Designing a minibinder for a HEPN domain-containing protein from Actinomycetes

Target sequence: MTSWARGREEIIGMLQRRELTQVVADAELAERMLSTARRHLTSAEALAAADPYLAYAALHDAVRKSLAALLQIQGLRATTTGGHLAVQHAARAQFGASMGAILRPVDRIRTTRHESEYPTSSTWIDEDSVRDDLPAATAVVDAAERALHHLSPFVL

Starting binder sequence: SARRRRRRRRRRRAFRRIQRELEREAAEVAREIKAVAEEAESDSDSSSEDEEKIEDLKMELLFILLMLSAFQKAAADSMEEEDREDRR

Modelled complex:
Amino acid sequence: MTSWARGREEIIGMLQRRELTQVVADAELAERMLSTARRHLTSAEALAAADPYLAYAALHDAVRKSLAALLQIQGLRATTTGGHLAVQHAARAQFGASMGAILRPVDRIRTTRHESEYPTSSTWIDEDSVRDDLPAATAVVDAAERALHHLSPFVL
Amino acid sequence: SARRRRRRRRRRRAFRRIQRELEREAAEVAREIKAVAEEAESDSDSSSEDEEKIEDLKMELLFILLMLSAFQKAAADSMEEEDREDRR
Repeated sequence: MTSWARGREEIIGMLQRRELTQVVADAELAERMLSTARRHLTSAEALAAADPYLAYAALHDAVRKSLAALLQIQGLRATTTGGHLAVQHAARAQFGASMGAILRPVDRIRTTRHESEYPTSSTWIDEDSVRDDLPAATAVVDAAERALHHLSPFVL
Repeated sequence: SARRRRRRRRRRRAFRRIQRELEREAAEVAREIKAVAEEAESDSDSSSEDEEKIEDLKMELLFILLMLSAFQKAAADSMEEEDREDRR
């Protein structure tokens, strides 16, 4: 009975650098995180025309939170030291070598959201931006829901 | 409109690319499982390390197939939405 094997050395490194911390592997909390992610997808669709920047922020939070749920069920949580990139870094370490395709839309959404926050950026978010990325974001949340209960607590 | 059709084609291509990449990854992991299993059978001193590696690879394969299933559904749902928009 083993925890997820790929990326183990990097996860241990992140724990040593305090970018991640071990917490109680809490399946109920992970389920609530996915439920919240799905609500954010609903909000993004509802706001796509009226407030596309807020809608896209909800879209980004949904995909980030779904990856965080996959960490939470393993008893792993990003710290303040790890910042916004810790969740994505840990997910890439564990899932990126064999499932890089799922992480590509996550990375694109994060990058688009980040660049759109700068007044001098040429990156603009409109209704089409939200509607174009909503299906991929939904697929990421769906994938996390399907995978969640196949993950075991991370064991040092 | 031409712009709408161009965006739909781009989205469909992106989903097809993701699905093909996941299919390739699944095939690669499946081949690795077979290779490790064949090596373990030919080695009279096969170890729990081989069994553990096969179990790890099977878990990775399961994950890829679950991801593939999610993206196949997303592609189908996206096409269904396009059809509804065209009938409106």

Binding was never measured, so every structure and outcome here is a computational prediction.

1. Problem: Characterise the binding outcome of R to E at position 4, in the binder's first helix. Solution: Predicted binding is impaired. Neither side chain keeps a steady contact with the target, so the contacts do not explain the loss. The starting sequence remains the working design.

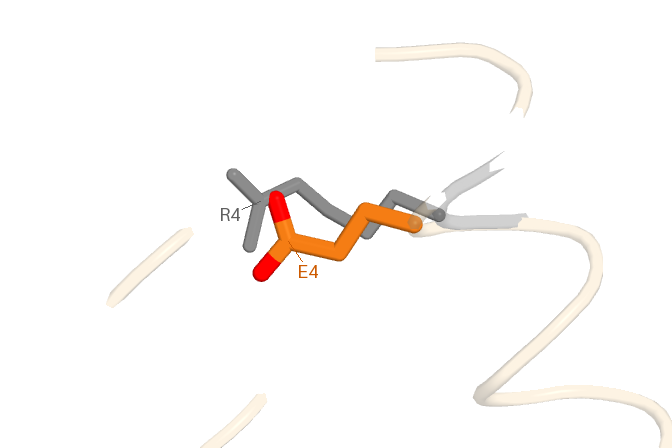
R to E at position 4, with the old side chain gray and the new one orange; target residues, otherwise blue, are too distant to appear. In every panel, a dashed line is a polar contact in that particular model; the description keeps to bonds found in a majority of the models.

2. Problem: Only variants that improve binding are worth keeping. Does F to Y at position 63, in the binder's second helix, qualify? Solution: No; predicted binding falls sharply. F63 nestles among target W4, F95, M99, A147, H150 and L151, whereas the variant cannot be placed reliably on the target. This largely nonpolar pocket probably has no room or partner for the added hydroxyl.

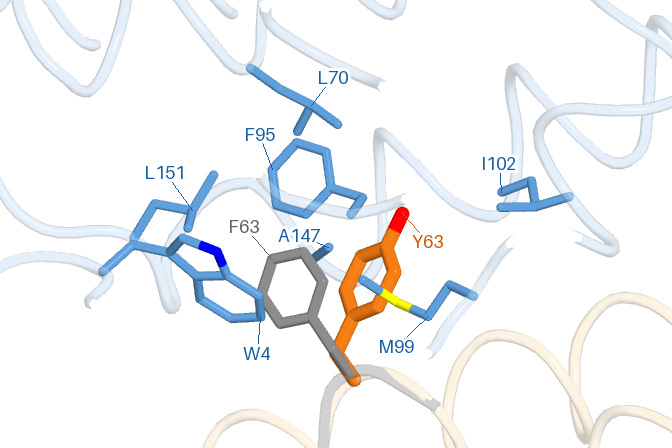
Y in place of F at position 63, overlaid on the earlier design's pose, with target W4, F95, M99, A147 and L151.

3. Problem: Predict the consequence of K to I at position 73, in the second helix, for target engagement. Solution: Probably much weaker engagement. K73 only grazes target R146, yet with isoleucine the model finds no convincing arrangement of the complex. So light a contact does not account for a loss this large.

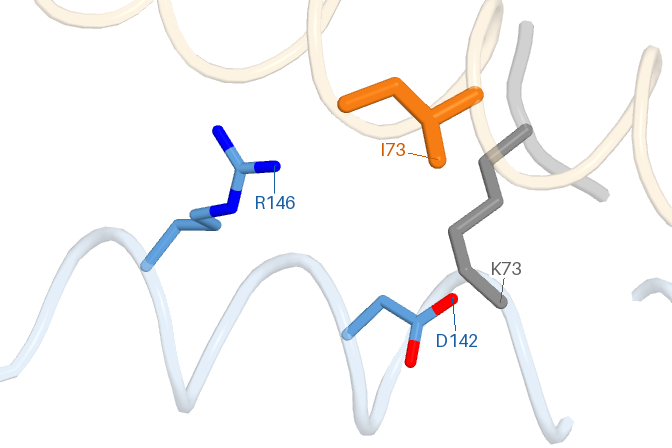
K to I at position 73, beside target D142 and R146.

4. Problem: What is the binding outcome of D to Q at position 56, in the second helix? Solution: Predicted binding improves. Both residues rest against target A5, while binder F71 gains contact with target P105 and binder I64 loses target S98. A longer, neutral side chain may suit this target loop better, though the local contact does not show why. Q56 joins the working design.

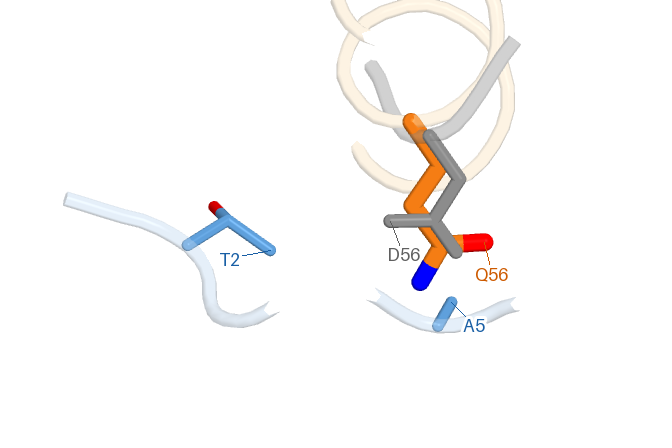
D to Q at position 56, near target T2 and A5.

5. Problem: Does E to Q at position 60, in the second helix, qualify as an improvement? Solution: It does not; predicted binding goes down. Both residues lie against target W4 and R6, but the salt bridge to R6 becomes a hydrogen bond. Nearby packing also shifts, with binder F63 losing target L151. The negative charge appears to matter opposite this arginine, and E60 stays.

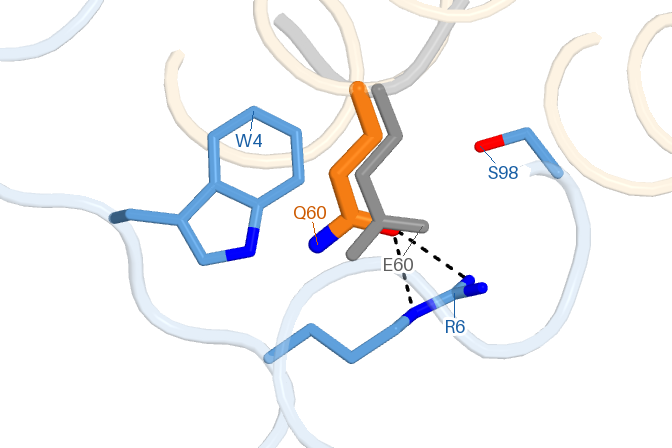
E to Q at position 60, with target W4, R6 and S98.

6. Problem: Predict how A to W at position 70, in the second helix, affects engagement. Solution: Probably far weaker engagement. A70 fits against target D142, A143 and R146, and the tryptophan variant has no dependable bound pose. The helices likely approach too closely here to admit a bulky ring.

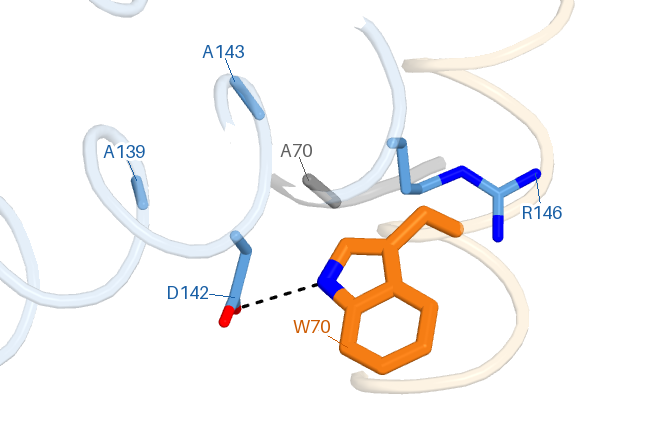
A to W at position 70, facing target A139, D142, A143 and R146.

7. Problem: Characterise the binding outcome of R to Y at position 7, in the first helix. Solution: Predicted binding is impaired. R7 forms salt bridges with target D128 and D132 and a hydrogen bond to the D128 backbone. Tyrosine merely leans on these aspartates, and binder I18 loses target P105. This variant alone cannot separate the loss of arginine from a poor fit of tyrosine.

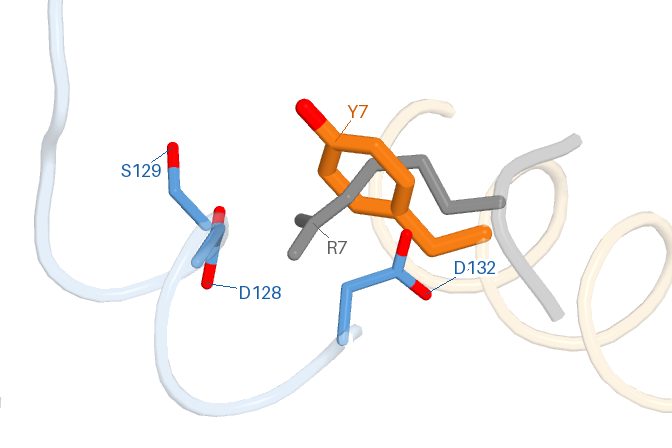
R to Y at position 7, with target D128, S129 and D132.

8. Problem: Is M to L at position 59, in the second helix, worth keeping as an improvement? Solution: Yes; predicted binding goes up. Leucine lies against target W4 as methionine does, and binder L22 gains contact with target M99. The branched, less flexible side chain may settle more readily on the tryptophan ring. The working design now carries Q56 and L59.

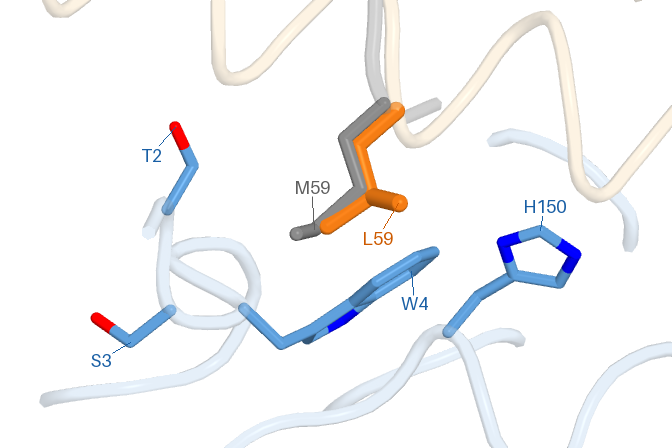
M to L at position 59, near target T2, S3, W4 and H150.

9. Problem: Predict the consequence of F to L at position 63, in the second helix. Solution: Probably stronger engagement. Leucine gives up target F95 but keeps W4, M99, A147, H150 and L151. Binder E60 now reaches target S98, and binder L66 reaches target H150. Together with the tyrosine result, this suggests a tight pocket where a smaller nonpolar residue lets the helix sit closer. L63 joins Q56 and L59 in the working design.

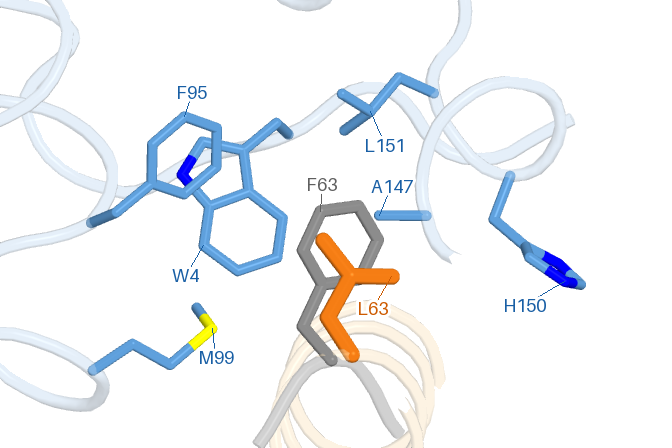
F to L at position 63, among target W4, F95, M99, A147, H150 and L151.

10. Problem: What is the binding outcome of A to L at position 40, in the first helix? Solution: Predicted binding is essentially unchanged. Neither residue touches the target consistently, so the extra nonpolar surface presumably has nothing there to meet. The working design keeps A40.

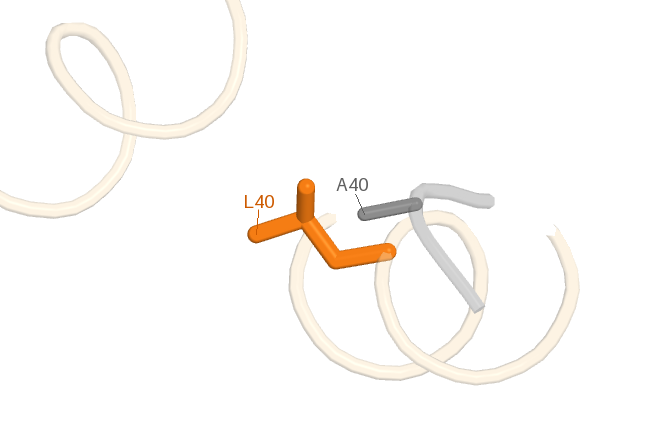
A to L at position 40, with no target residue near enough to show.

11. Problem: Does S to Q at position 78, in the second helix, qualify as an improvement? Solution: It does not; predicted binding is flat. Both polar side chains only brush target P135, so added length seems to offer little at this edge. Binder R7 loses its packing against target D132, with no evident cost.

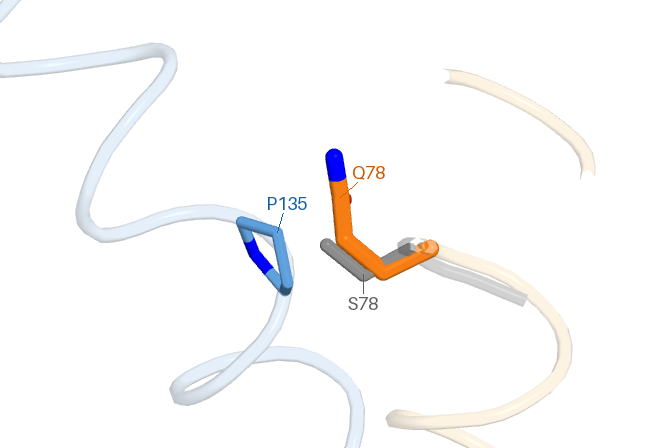
S to Q at position 78, beside target P135.

12. Problem: Predict how K to A at position 34, in the first helix, affects engagement. Solution: Probably no real change. Neither residue has a lasting contact with the target, which likely explains why the charge can go unnoticed. The replacement is not carried forward.

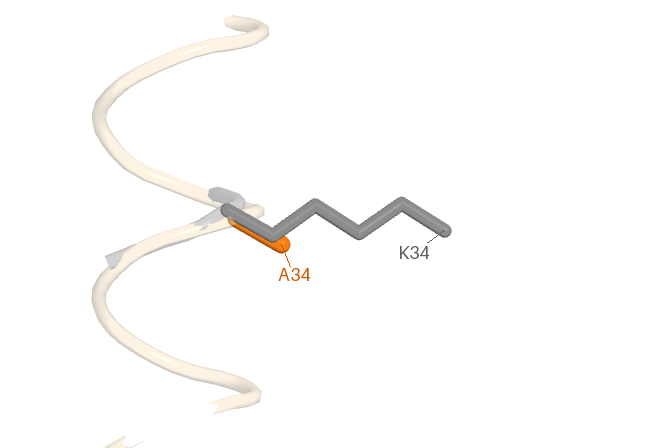
K to A at position 34, with no target residue close enough to draw.

13. Problem: Characterise the binding outcome of E to D at position 21, in the first helix. Solution: Predicted binding stays about the same. The shorter aspartate loses contact with target A101 but preserves the salt bridge to target R104. Either acid seems able to serve, and E21 stays.

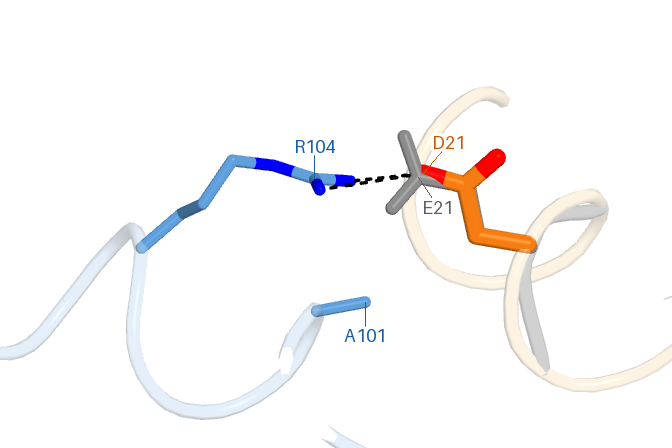
E to D at position 21, with target A101 and R104.

14. Problem: Does F to Y at position 15, in the first helix, earn a place by improving binding? Solution: No; predicted binding drops steeply. F15 lies on target P135 and A136. Tyrosine keeps P135 but trades packing on A136 for a hydrogen bond to its backbone, while binder L66 loses target H150. Accommodating the hydroxyl may displace the binder, costing more than the new bond returns.

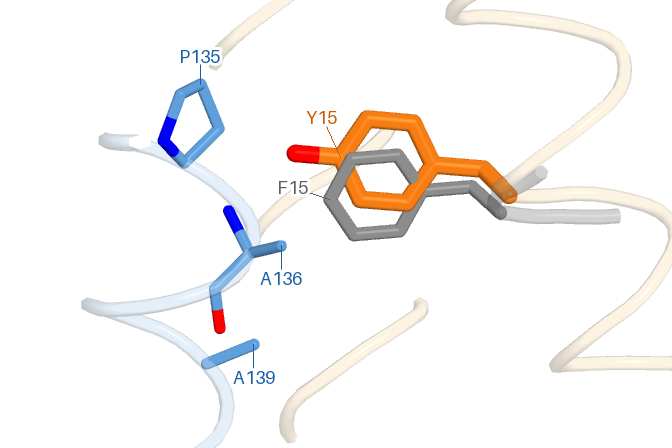
F to Y at position 15, against target P135, A136 and A139.

15. Problem: Predict the consequence of R to H at position 3, in the first helix. Solution: Probably little change in engagement. Salt bridges to target D126 and D128 give way to a hydrogen bond with D128. Charge pairs near the end of the binder may be too exposed to water to contribute much. The working design keeps R3.

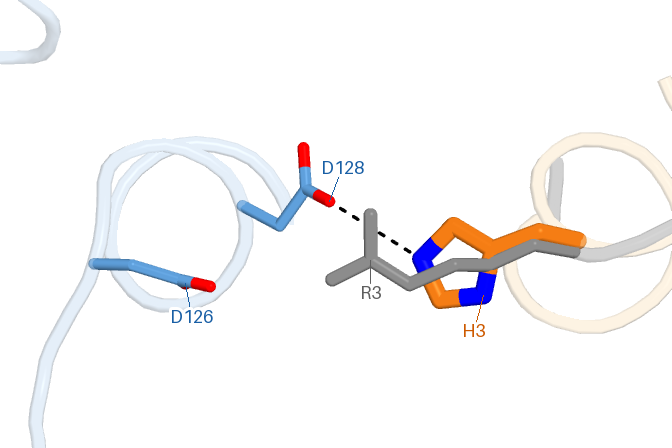
R to H at position 3, with target D126 and D128.

16. Problem: What is the binding outcome of L to R at position 66, in the second helix? Solution: Predicted binding is severely impaired. Arginine still lies against target R146 and H150 and adds a hydrogen bond to H150. However, binder R11 loses its salt bridge to target D132, binder R17 leaves target R104, and binder E60 loses its hydrogen bond to target S98. A positive charge beside R146 plausibly unsettles the wider interface.

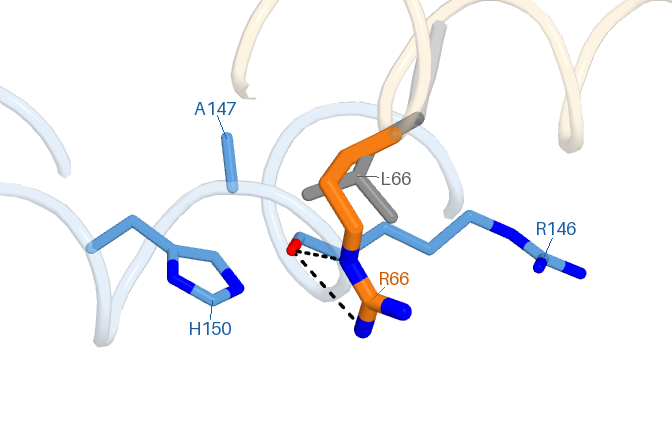
L to R at position 66, with target R146, A147 and H150.

17. Problem: Does I to L at position 18, in the first helix, qualify as an improvement? Solution: It does not; predicted binding goes down. I18 sits on target A101 and P105, whereas leucine touches A101 and R104. Binder R17 also moves off R104, and binder E21 off A101. Since the two side chains are the same size, isoleucine's branching probably fits this patch better.

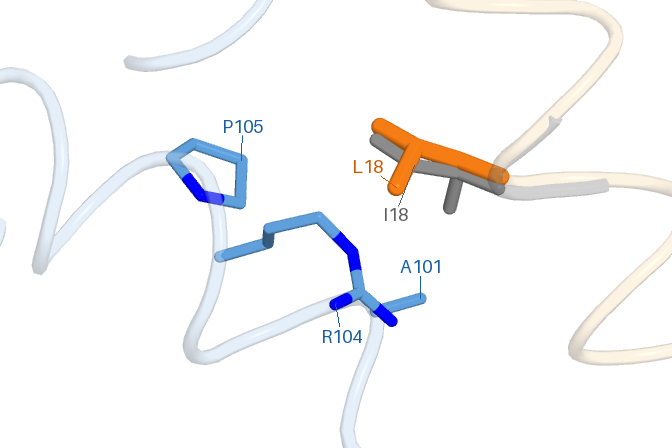
I to L at position 18, with target A101, R104 and P105.

18. Problem: Predict how R to F at position 7, in the first helix, affects engagement. Solution: Probably no real change, so R7 stays. Phenylalanine rests on target D128 and D132 without arginine's salt bridges. Binder R10 takes over from binder R11 in pairing with D132, and R11 hydrogen-bonds to the backbone of target R131. Neighbours may thus compensate, and lost charge alone is unlikely to explain the tyrosine result, although that variant came from an earlier working design.

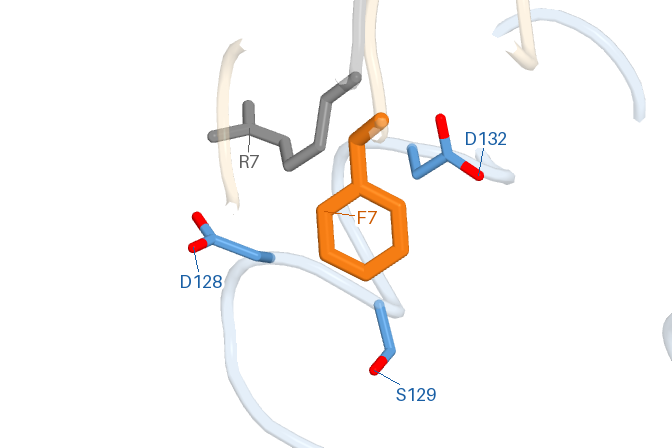
R to F at position 7, with target D128, S129 and D132.

The best design overall carries D to Q at position 56, M to L at position 59 and F to L at position 63. It is predicted to bind far better than the starting design, with a confidently modelled interface.

Final binder sequence: SARRRRRRRRRRRAFRRIQRELEREAAEVAREIKAVAEEAESDSDSSSEDEEKIEQLKLELLLILLMLSAFQKAAADSMEEEDREDRR

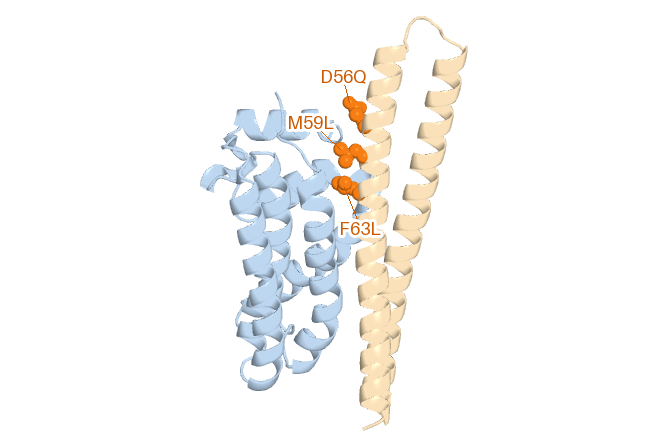
The final complex, with the target pale blue, the binder pale orange and the side chains that differ from the start as orange spheres.

The predictions favor a snug, mostly nonpolar face on the binder's second helix. Leucine suits position 59 against target W4, position 63 in the pocket around target W4, M99 and A147, and position 66 against target R146 and H150. Position 70 appears to need a small residue, while neutral glutamine is preferred to aspartate at 56. Binder I64, M67 and F71 extend this face over target M99, I102 and A139, though none was varied. On the first helix, the predictions favor phenylalanine at 15 over target P135 and A136, and isoleucine at 18 over target A101 and P105.

Among charged positions, they favor glutamate at 60 opposite target R6, accept either acid at 21 opposite target R104, and tolerate histidine at 3 or phenylalanine at 7. They argue against tyrosine at 7, 15 or 63, tryptophan at 70 and arginine at 66, and, for reasons the contacts leave unclear, glutamate at 4 and isoleucine at 73.